A phenylalanine in a loop between two strands was the landmark of this site on NusG, a bacterial transcription termination/antitermination protein. Nearby lay a second loop, carrying a proline and another phenylalanine, and a strand with backbone groups available for hydrogen bonding.

Target sequence: MKKWYVIQVFAGYEGIIKADIEKSIEEKGLQEYFGDILIPSAKVKQFFDTSDPLKDQQLFPGYMLVEMEAVPEANRLVSSTPRVLKLLNAPLSKKEVERIAAQMRGDVLVSGESHRFELGKEVEIKEGPFAGFMGIIEHIDEESEKLTIMVSIFGRMTPVELNFEQVKQ

Starting minibinder, 65 residues: SPSVPELVSEFNRAYNRGDYERAILVLYEMRRAPYAEEPSPEDRAEFERLYPRWLAMARRELRRR

Folding the sequences together gives this model.
Amino acid sequence: MKKWYVIQVFAGYEGIIKADIEKSIEEKGLQEYFGDILIPSAKVKQFFDTSDPLKDQQLFPGYMLVEMEAVPEANRLVSSTPRVLKLLNAPLSKKEVERIAAQMRGDVLVSGESHRFELGKEVEIKEGPFAGFMGIIEHIDEESEKLTIMVSIFGRMTPVELNFEQVKQ
Amino acid sequence: SPSVPELVSEFNRAYNRGDYERAILVLYEMRRAPYAEEPSPEDRAEFERLYPRWLAMARRELRRR
Repeated sequence: MKKWYVIQVFAGYEGIIKADIEKSIEEKGLQEYFGDILIPSAKVKQFFDTSDPLKDQQLFPGYMLVEMEAVPEANRLVSSTPRVLKLLNAPLSKKEVERIAAQMRGDVLVSGESHRFELGKEVEIKEGPFAGFMGIIEHIDEESEKLTIMVSIFGRMTPVELNFEQVKQ
Repeated sequence: SPSVPELVSEFNRAYNRGDYERAILVLYEMRRAPYAEEPSPEDRAEFERLYPRWLAMARRELRRR
């Protein structure tokens, strides 16, 4: 049964790596073990970004998703592909896949500028009754394009629900 | 009875959905709401600065409907 796995790759090489994996699958006749290969948007990559010390490496790792069966032949194909750093052993849960798929459907990716909202980031509110306040992003709802921002009002941290366009990046 | 933070959140929700009549009613309730503790001078000054602004904003929007 096929599951979704995360591969760490050299950042910027995702398209080349996808093409290389697809070519290798055809050459080795392993199509039955593979499904889709997805290059996630910048927002989806945030789910997988752990704080690794990359100072000893000259490239930041990228992330790709592969639908596959974890049989030795398929694992070896992926792991041996040039510029693949690591095939993570644990598959994504069904819930994680559904969340990522929903975010990809509602996500508009433009050259890294479209979505600079990050949990825990301090932002300024530019529109509405709370214009001029600073707050910390507590929740991001990509589907509805809403943010929950914790703002200090009257001496208390108060959750304020805002649309993306009400917030300065 | 709701707390001031709850009233601020309700004001935000009502204002953002365009329910300016409700937003104004929430502001009136916010002005009347008892605090469990007396607010600091700074928090009171903040309220006195924001309340008329929020009220004017909601009234302006209600007139534009």

The structures and binding outcomes described here came from computer prediction, and none was measured. At the start, the binder's first and third helices gathered around the landmark, target Phe154, and the target's Pro129 and Phe130. The first helix also lay along the target strand from Thr158 to Glu161. Every mutation below was made in the binder, on the best design so far, and was compared with that design.

## Design 1: Val8 and Phe11

Two mutations were made in the first helix, Val8 to Phe and Phe11 to Asn. Val8 had nestled among target Phe130, Phe154 and Thr158, while Phe11 had rested on target Pro129. Predicted affinity fell sharply, and the starting design was retained. The binder could not be placed reliably on the target. Crowding at position 8 or the loss of a nonpolar ring at position 11 could have been responsible, but the two were not separated.

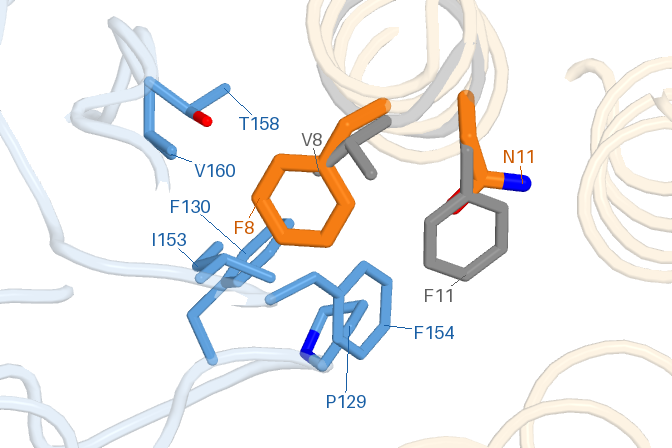
Val8 to Phe and Phe11 to Asn, laid onto the earlier pose, with old side chains gray, new ones orange and target residues, including Pro129, Phe130 and Phe154, blue. In every panel, a dashed line is a polar contact in that particular model; the text follows the consensus of the predictions, so the two can differ.

## Design 2: Leu50

Leu50, in the third helix, had lain against target Phe133 and Phe154. The mutation Leu50 to Tyr lowered predicted affinity and was dropped. No dependable pose emerged, though a longer, rigid side chain may have fitted poorly against two aromatic rings.

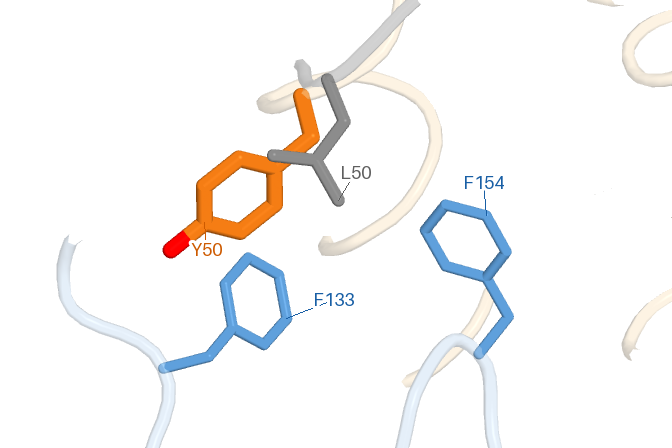
Leu50 to Tyr, with target Phe133 and Phe154.

## Design 3: Tyr15

Tyr15 to His replaced a first-helix ring that had leaned on target Pro129. Predicted affinity fell, so tyrosine stayed. Histidine still touched the proline, but its smaller, more polar ring probably made a poorer partner. Proline often stacks well against an electron-rich aromatic face such as tyrosine's.

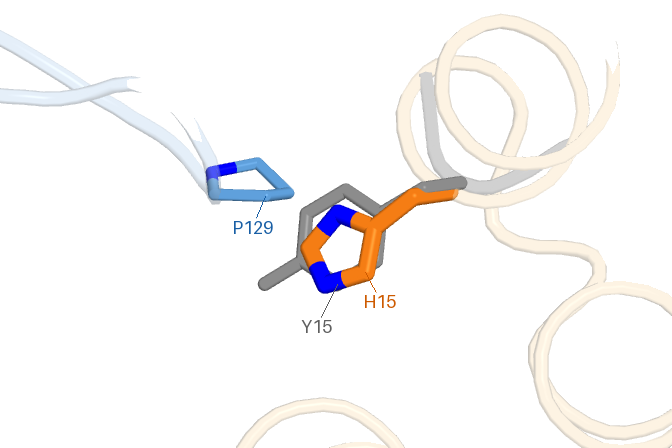
Tyr15 to His beside target Pro129.

## Design 4: Asp43

The mutation Asp43 to Asn changed a third-helix residue that had touched target Phe154 and hydrogen-bonded to the backbone of Gly155. Predicted affinity rose, and this became the best design so far.

Asn43 kept those contacts and added a hydrogen bond to the Phe154 backbone, while binder Pro5 came against target Thr158. An amide can both donate and accept hydrogen bonds, whereas a charged carboxylate only accepts them. That versatility, and a lower cost of burial, likely suited the loop's backbone.

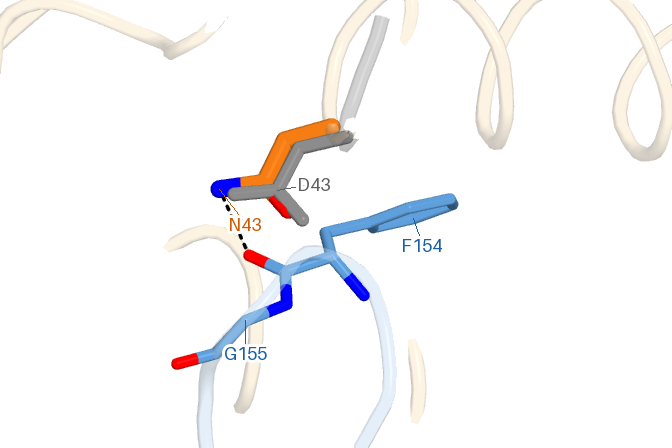
Asp43 to Asn, with target Phe154 and Gly155.

## Design 5: Phe11 and Arg53

Phe11 to Tyr was paired with Arg53 to Asn. Phe11 had packed against target Pro129, and Arg53 had reached from the third helix to hydrogen-bond with that proline's backbone. Predicted affinity dropped steeply, and neither mutation was kept. Tyr11 touched both Pro129 and Phe130, while the short Asn53 made no lasting contact with the target. This design alone could not show how much each change had cost.

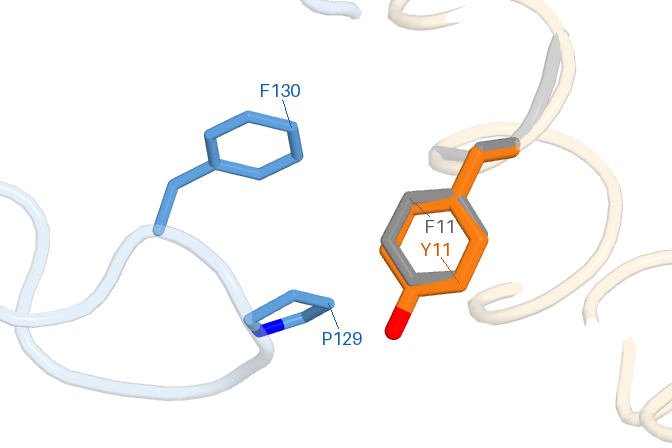
Phe11 to Tyr, with target Pro129 and Phe130.

## Design 6: Tyr15 and Leu50

This design combined Tyr15 to Met with Leu50 to Trp, altering one contact with target Pro129 and another with Phe133 and Phe154. There was a large fall in predicted affinity, and both were discarded. The prediction settled on no trustworthy arrangement. Losing the ring at position 15 and adding bulk at position 50 both echoed earlier setbacks, so either or both may have contributed.

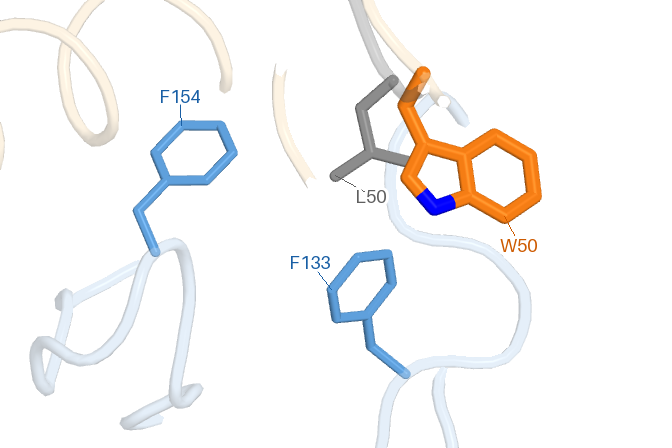
Leu50 to Trp, laid onto the earlier pose, with target Phe133 and Phe154.

## Design 7: Asn12

In the best design so far, Asn12 of the first helix touched target Phe130 and hydrogen-bonded to the Glu161 backbone. Asn12 to Gln lengthened it by a methylene group. Predicted affinity fell a long way, so asparagine remained.

The contacts did not explain this. Gln12 kept both interactions and reached target Val160, and binder Val8 gained contact with target Ile153. The longer side chain may have been strained in a tight space. More contacts did not necessarily mean a better fit.

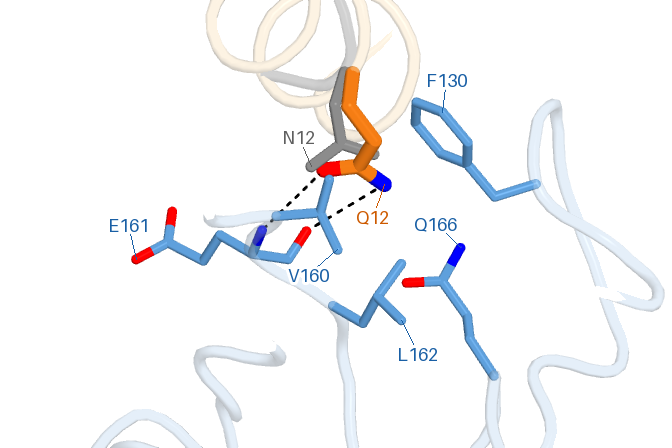
Asn12 to Gln, with target Phe130, Val160 and Glu161.

## Design 8: Arg53

Arg53 to Met put an uncharged side chain in place of the one bonded to the backbone of target Pro129. The mutation brought predicted affinity down and was set aside. Met53 only grazed the proline. A long, charged side chain may have suited this spot better, although the contacts left the cause uncertain.

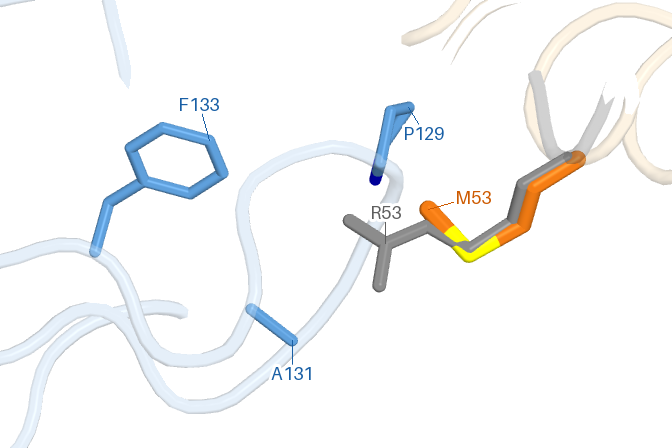
Arg53 to Met, with target Pro129, Ala131 and Phe133.

## Design 9: Arg53 again

Arg53 to Lys changed the same partner of the target's Pro129 backbone while preserving its positive charge. Predicted affinity held about level, and arginine was retained. Lys53 had no persistent target contact, so the hydrogen bond appeared dispensable. Taken with the methionine and asparagine designs, this suggested that charge, or a long water-friendly side chain, mattered more than the bond.

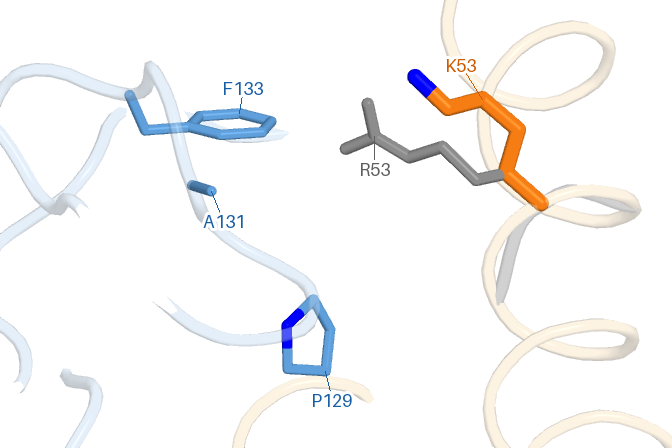
Arg53 to Lys, with target Pro129, Ala131 and Phe133.

## Design 10: Phe11

Phe11 to Tyr was now made alone, adding a hydroxyl to the ring that sat on target Pro129. Predicted affinity declined, and phenylalanine stayed. Tyr11 still met the proline, but its hydroxyl may have been unwelcome in nonpolar surroundings. The fall was smaller than in design 5, implying that Arg53 to Asn had added to that loss.

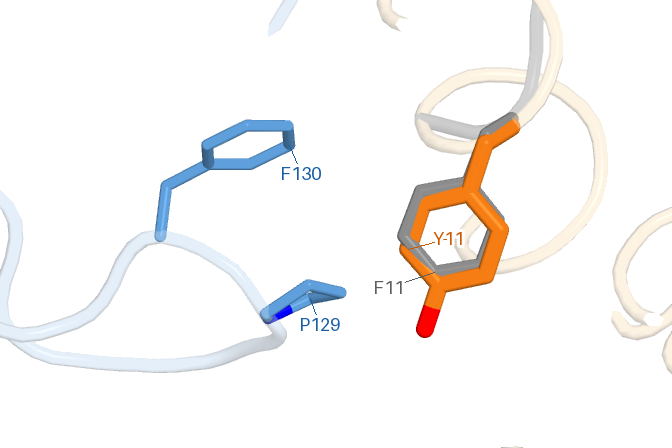
Phe11 to Tyr, with target Pro129 and Phe130.

## Design 11: Asn12 and Tyr35

Asn12 to Ala came together with Tyr35 to Phe. Asn12 had contacted target Phe130 and the Glu161 backbone, whereas Tyr35, in the second helix, had had no regular contact with the target. Predicted affinity rose, and both mutations entered the best design so far.

Ala12 gave up the hydrogen bond and packed against target Phe130 and Val160, while Phe35 reached target Phe154. Binder Phe11 also met target Phe130, and binder Pro5 left target Thr158. A small, helix-favoring alanine may have allowed a snugger fit, consistent with glutamine's poor showing. The new contact at position 35 could also have helped, so neither mutation could take sole credit.

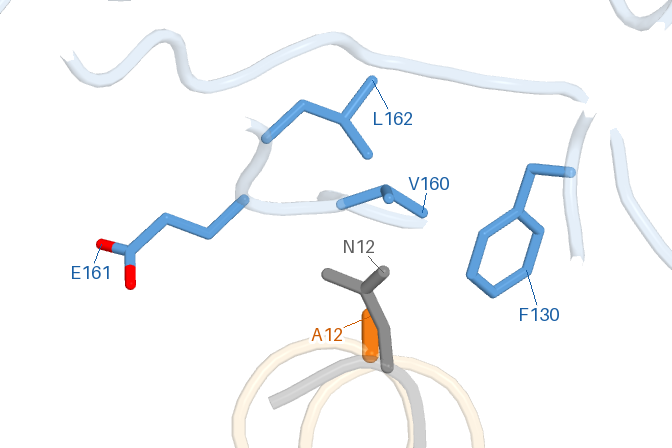
Asn12 to Ala, with target Phe130, Val160 and Glu161.

## Design 12: Trp54

Trp54 to Val shrank a third-helix residue that had touched target Pro129, Phe130 and Phe154 and hydrogen-bonded to the Pro129 backbone. Predicted affinity plunged, and tryptophan was kept. No reliable complex was predicted. Valine probably could not span the two target loops as the indole ring had, and its side chain had no hydrogen-bond donor.

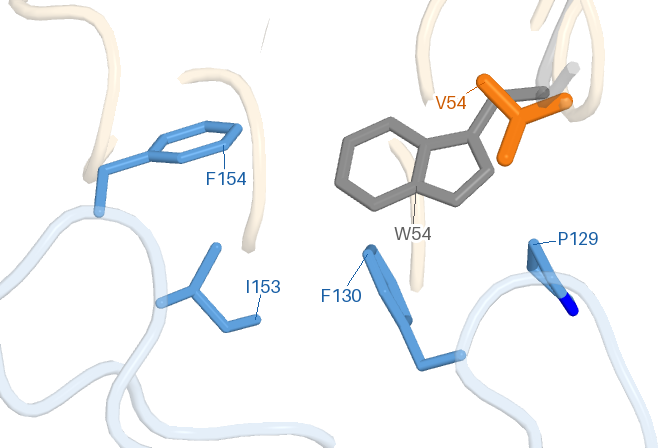
Trp54 to Val, with target Pro129, Phe130, Ile153 and Phe154.

## Design 13: Pro34

Pro34, in the second helix, had made no sustained contact with the target. With Pro34 to Phe, predicted affinity went up, and the mutation joined the best design so far. Phe34 packed against target Phe154, while the neighboring binder Phe35 lost that contact. Position 34 may have offered a better angle for covering the target's ring, and removing proline may also have relaxed the local backbone.

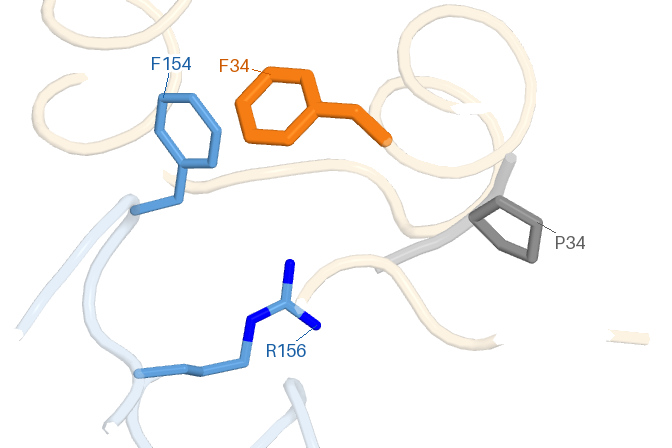
Pro34 to Phe, with the old binder laid onto the new pose, beside target Phe154 and Arg156.

## Design 14: Glu37

Glu37 of the second helix had formed a salt bridge with target Arg156. Glu37 to Phe left predicted affinity essentially unchanged and was not adopted. Phe37 found no stable partner on the target. The bridge therefore seemed to contribute little, as is common when water competes for surface charges.

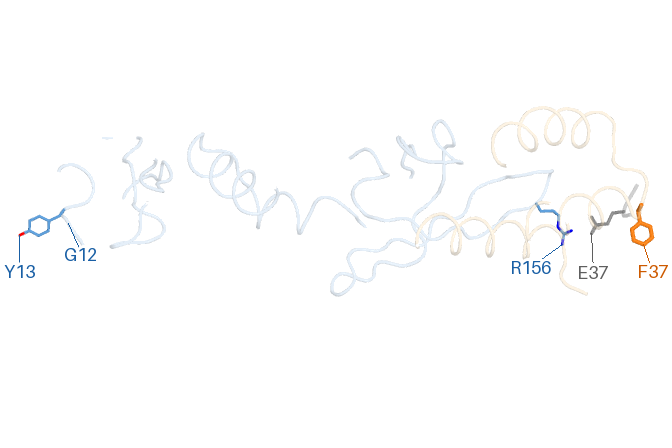
Glu37 to Phe, with target Gly12, Tyr13 and Arg156.

## Design 15: Phe11 revisited

Phe11 to Trp enlarged a ring that by now touched both target Pro129 and Phe130. Predicted affinity was about the same, so phenylalanine remained. Trp11 preserved both contacts. Binder Glu46, Leu50 and Trp54 gained contact with target Ile153, while binder Val4 lost target Phe154. Since a larger ring was tolerated, tyrosine's earlier cost more likely came from its hydroxyl than its size.

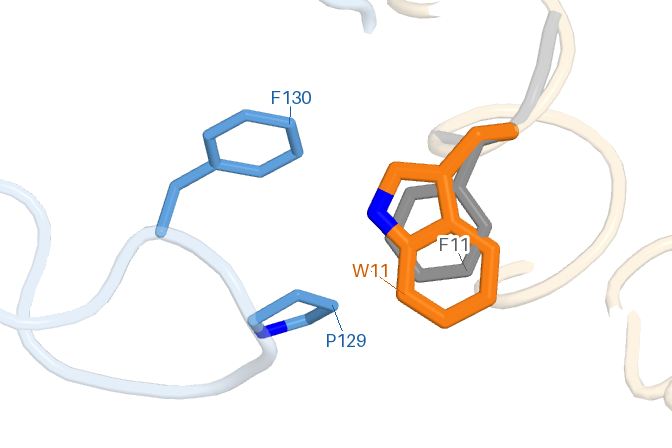
Phe11 to Trp, with target Pro129 and Phe130.

## Design 16: Ser9

Ser9 to Asp altered a first-helix residue that had hydrogen-bonded to the backbone of target Pro159. Predicted affinity fell, and serine was retained.

Asp9 touched Pro159 but bonded instead to the Glu161 backbone. Binder Arg13 formed a salt bridge with target Glu161, and binder Pro5 regained target Thr158. Proline has no backbone NH, so serine had presumably donated to its carbonyl, which a carboxylate cannot do. The new contacts apparently did not make up for that loss.

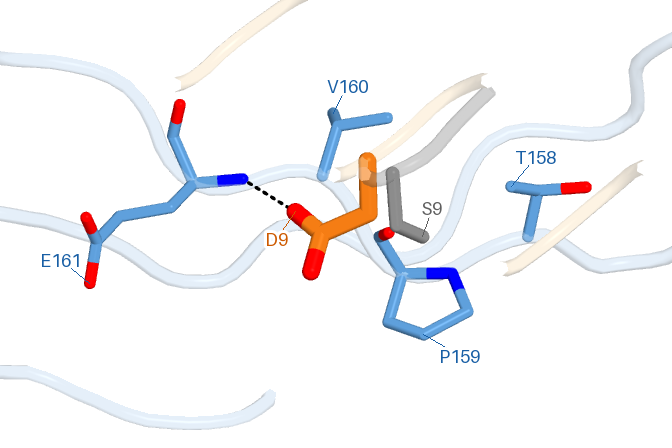
Ser9 to Asp, with target Thr158, Pro159, Val160 and Glu161.

## What the target wants

The best overall was design 13, which carried Asn12 to Ala, Pro34 to Phe, Tyr35 to Phe and Asp43 to Asn. Its predicted affinity was far above that of the start, and its interface was modelled with confidence.

Final sequence: SPSVPELVSEFARAYNRGDYERAILVLYEMRRAFFAEEPSPENRAEFERLYPRWLAMARRELRRR

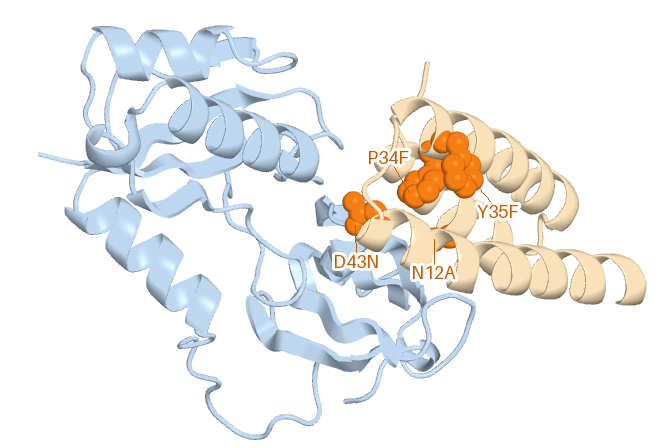
The whole final complex, with the target pale blue, the binder pale orange and side chains that differ from the start as orange spheres.

The predictions favored a close, largely nonpolar enclosure of target Phe154, supplied by binder Val4, Val8, Phe34, Phe47 and Leu50, with Trp54 bridging to the target's Pro129 and Phe130. Around that second loop they favored Phe or Trp at binder position 11 and Tyr at 15. A small residue suited position 12, although alanine was tried only alongside Tyr35 to Phe.

The favored polar side chains matched the target's backbone: binder Ser9 at Pro159, and Asn43 at Phe154 and Gly155. Binder Asn16 and Glu46 also bonded to the backbone but were never varied. Position 53 did equally well with Arg or Lys, and the salt bridge from position 37 appeared optional.

The predictions argued against large aromatics at binder position 50, a longer side chain at 12, tyrosine at 11, histidine at 15, methionine or asparagine at 53, a small residue at 54, and aspartate at 9 or 43.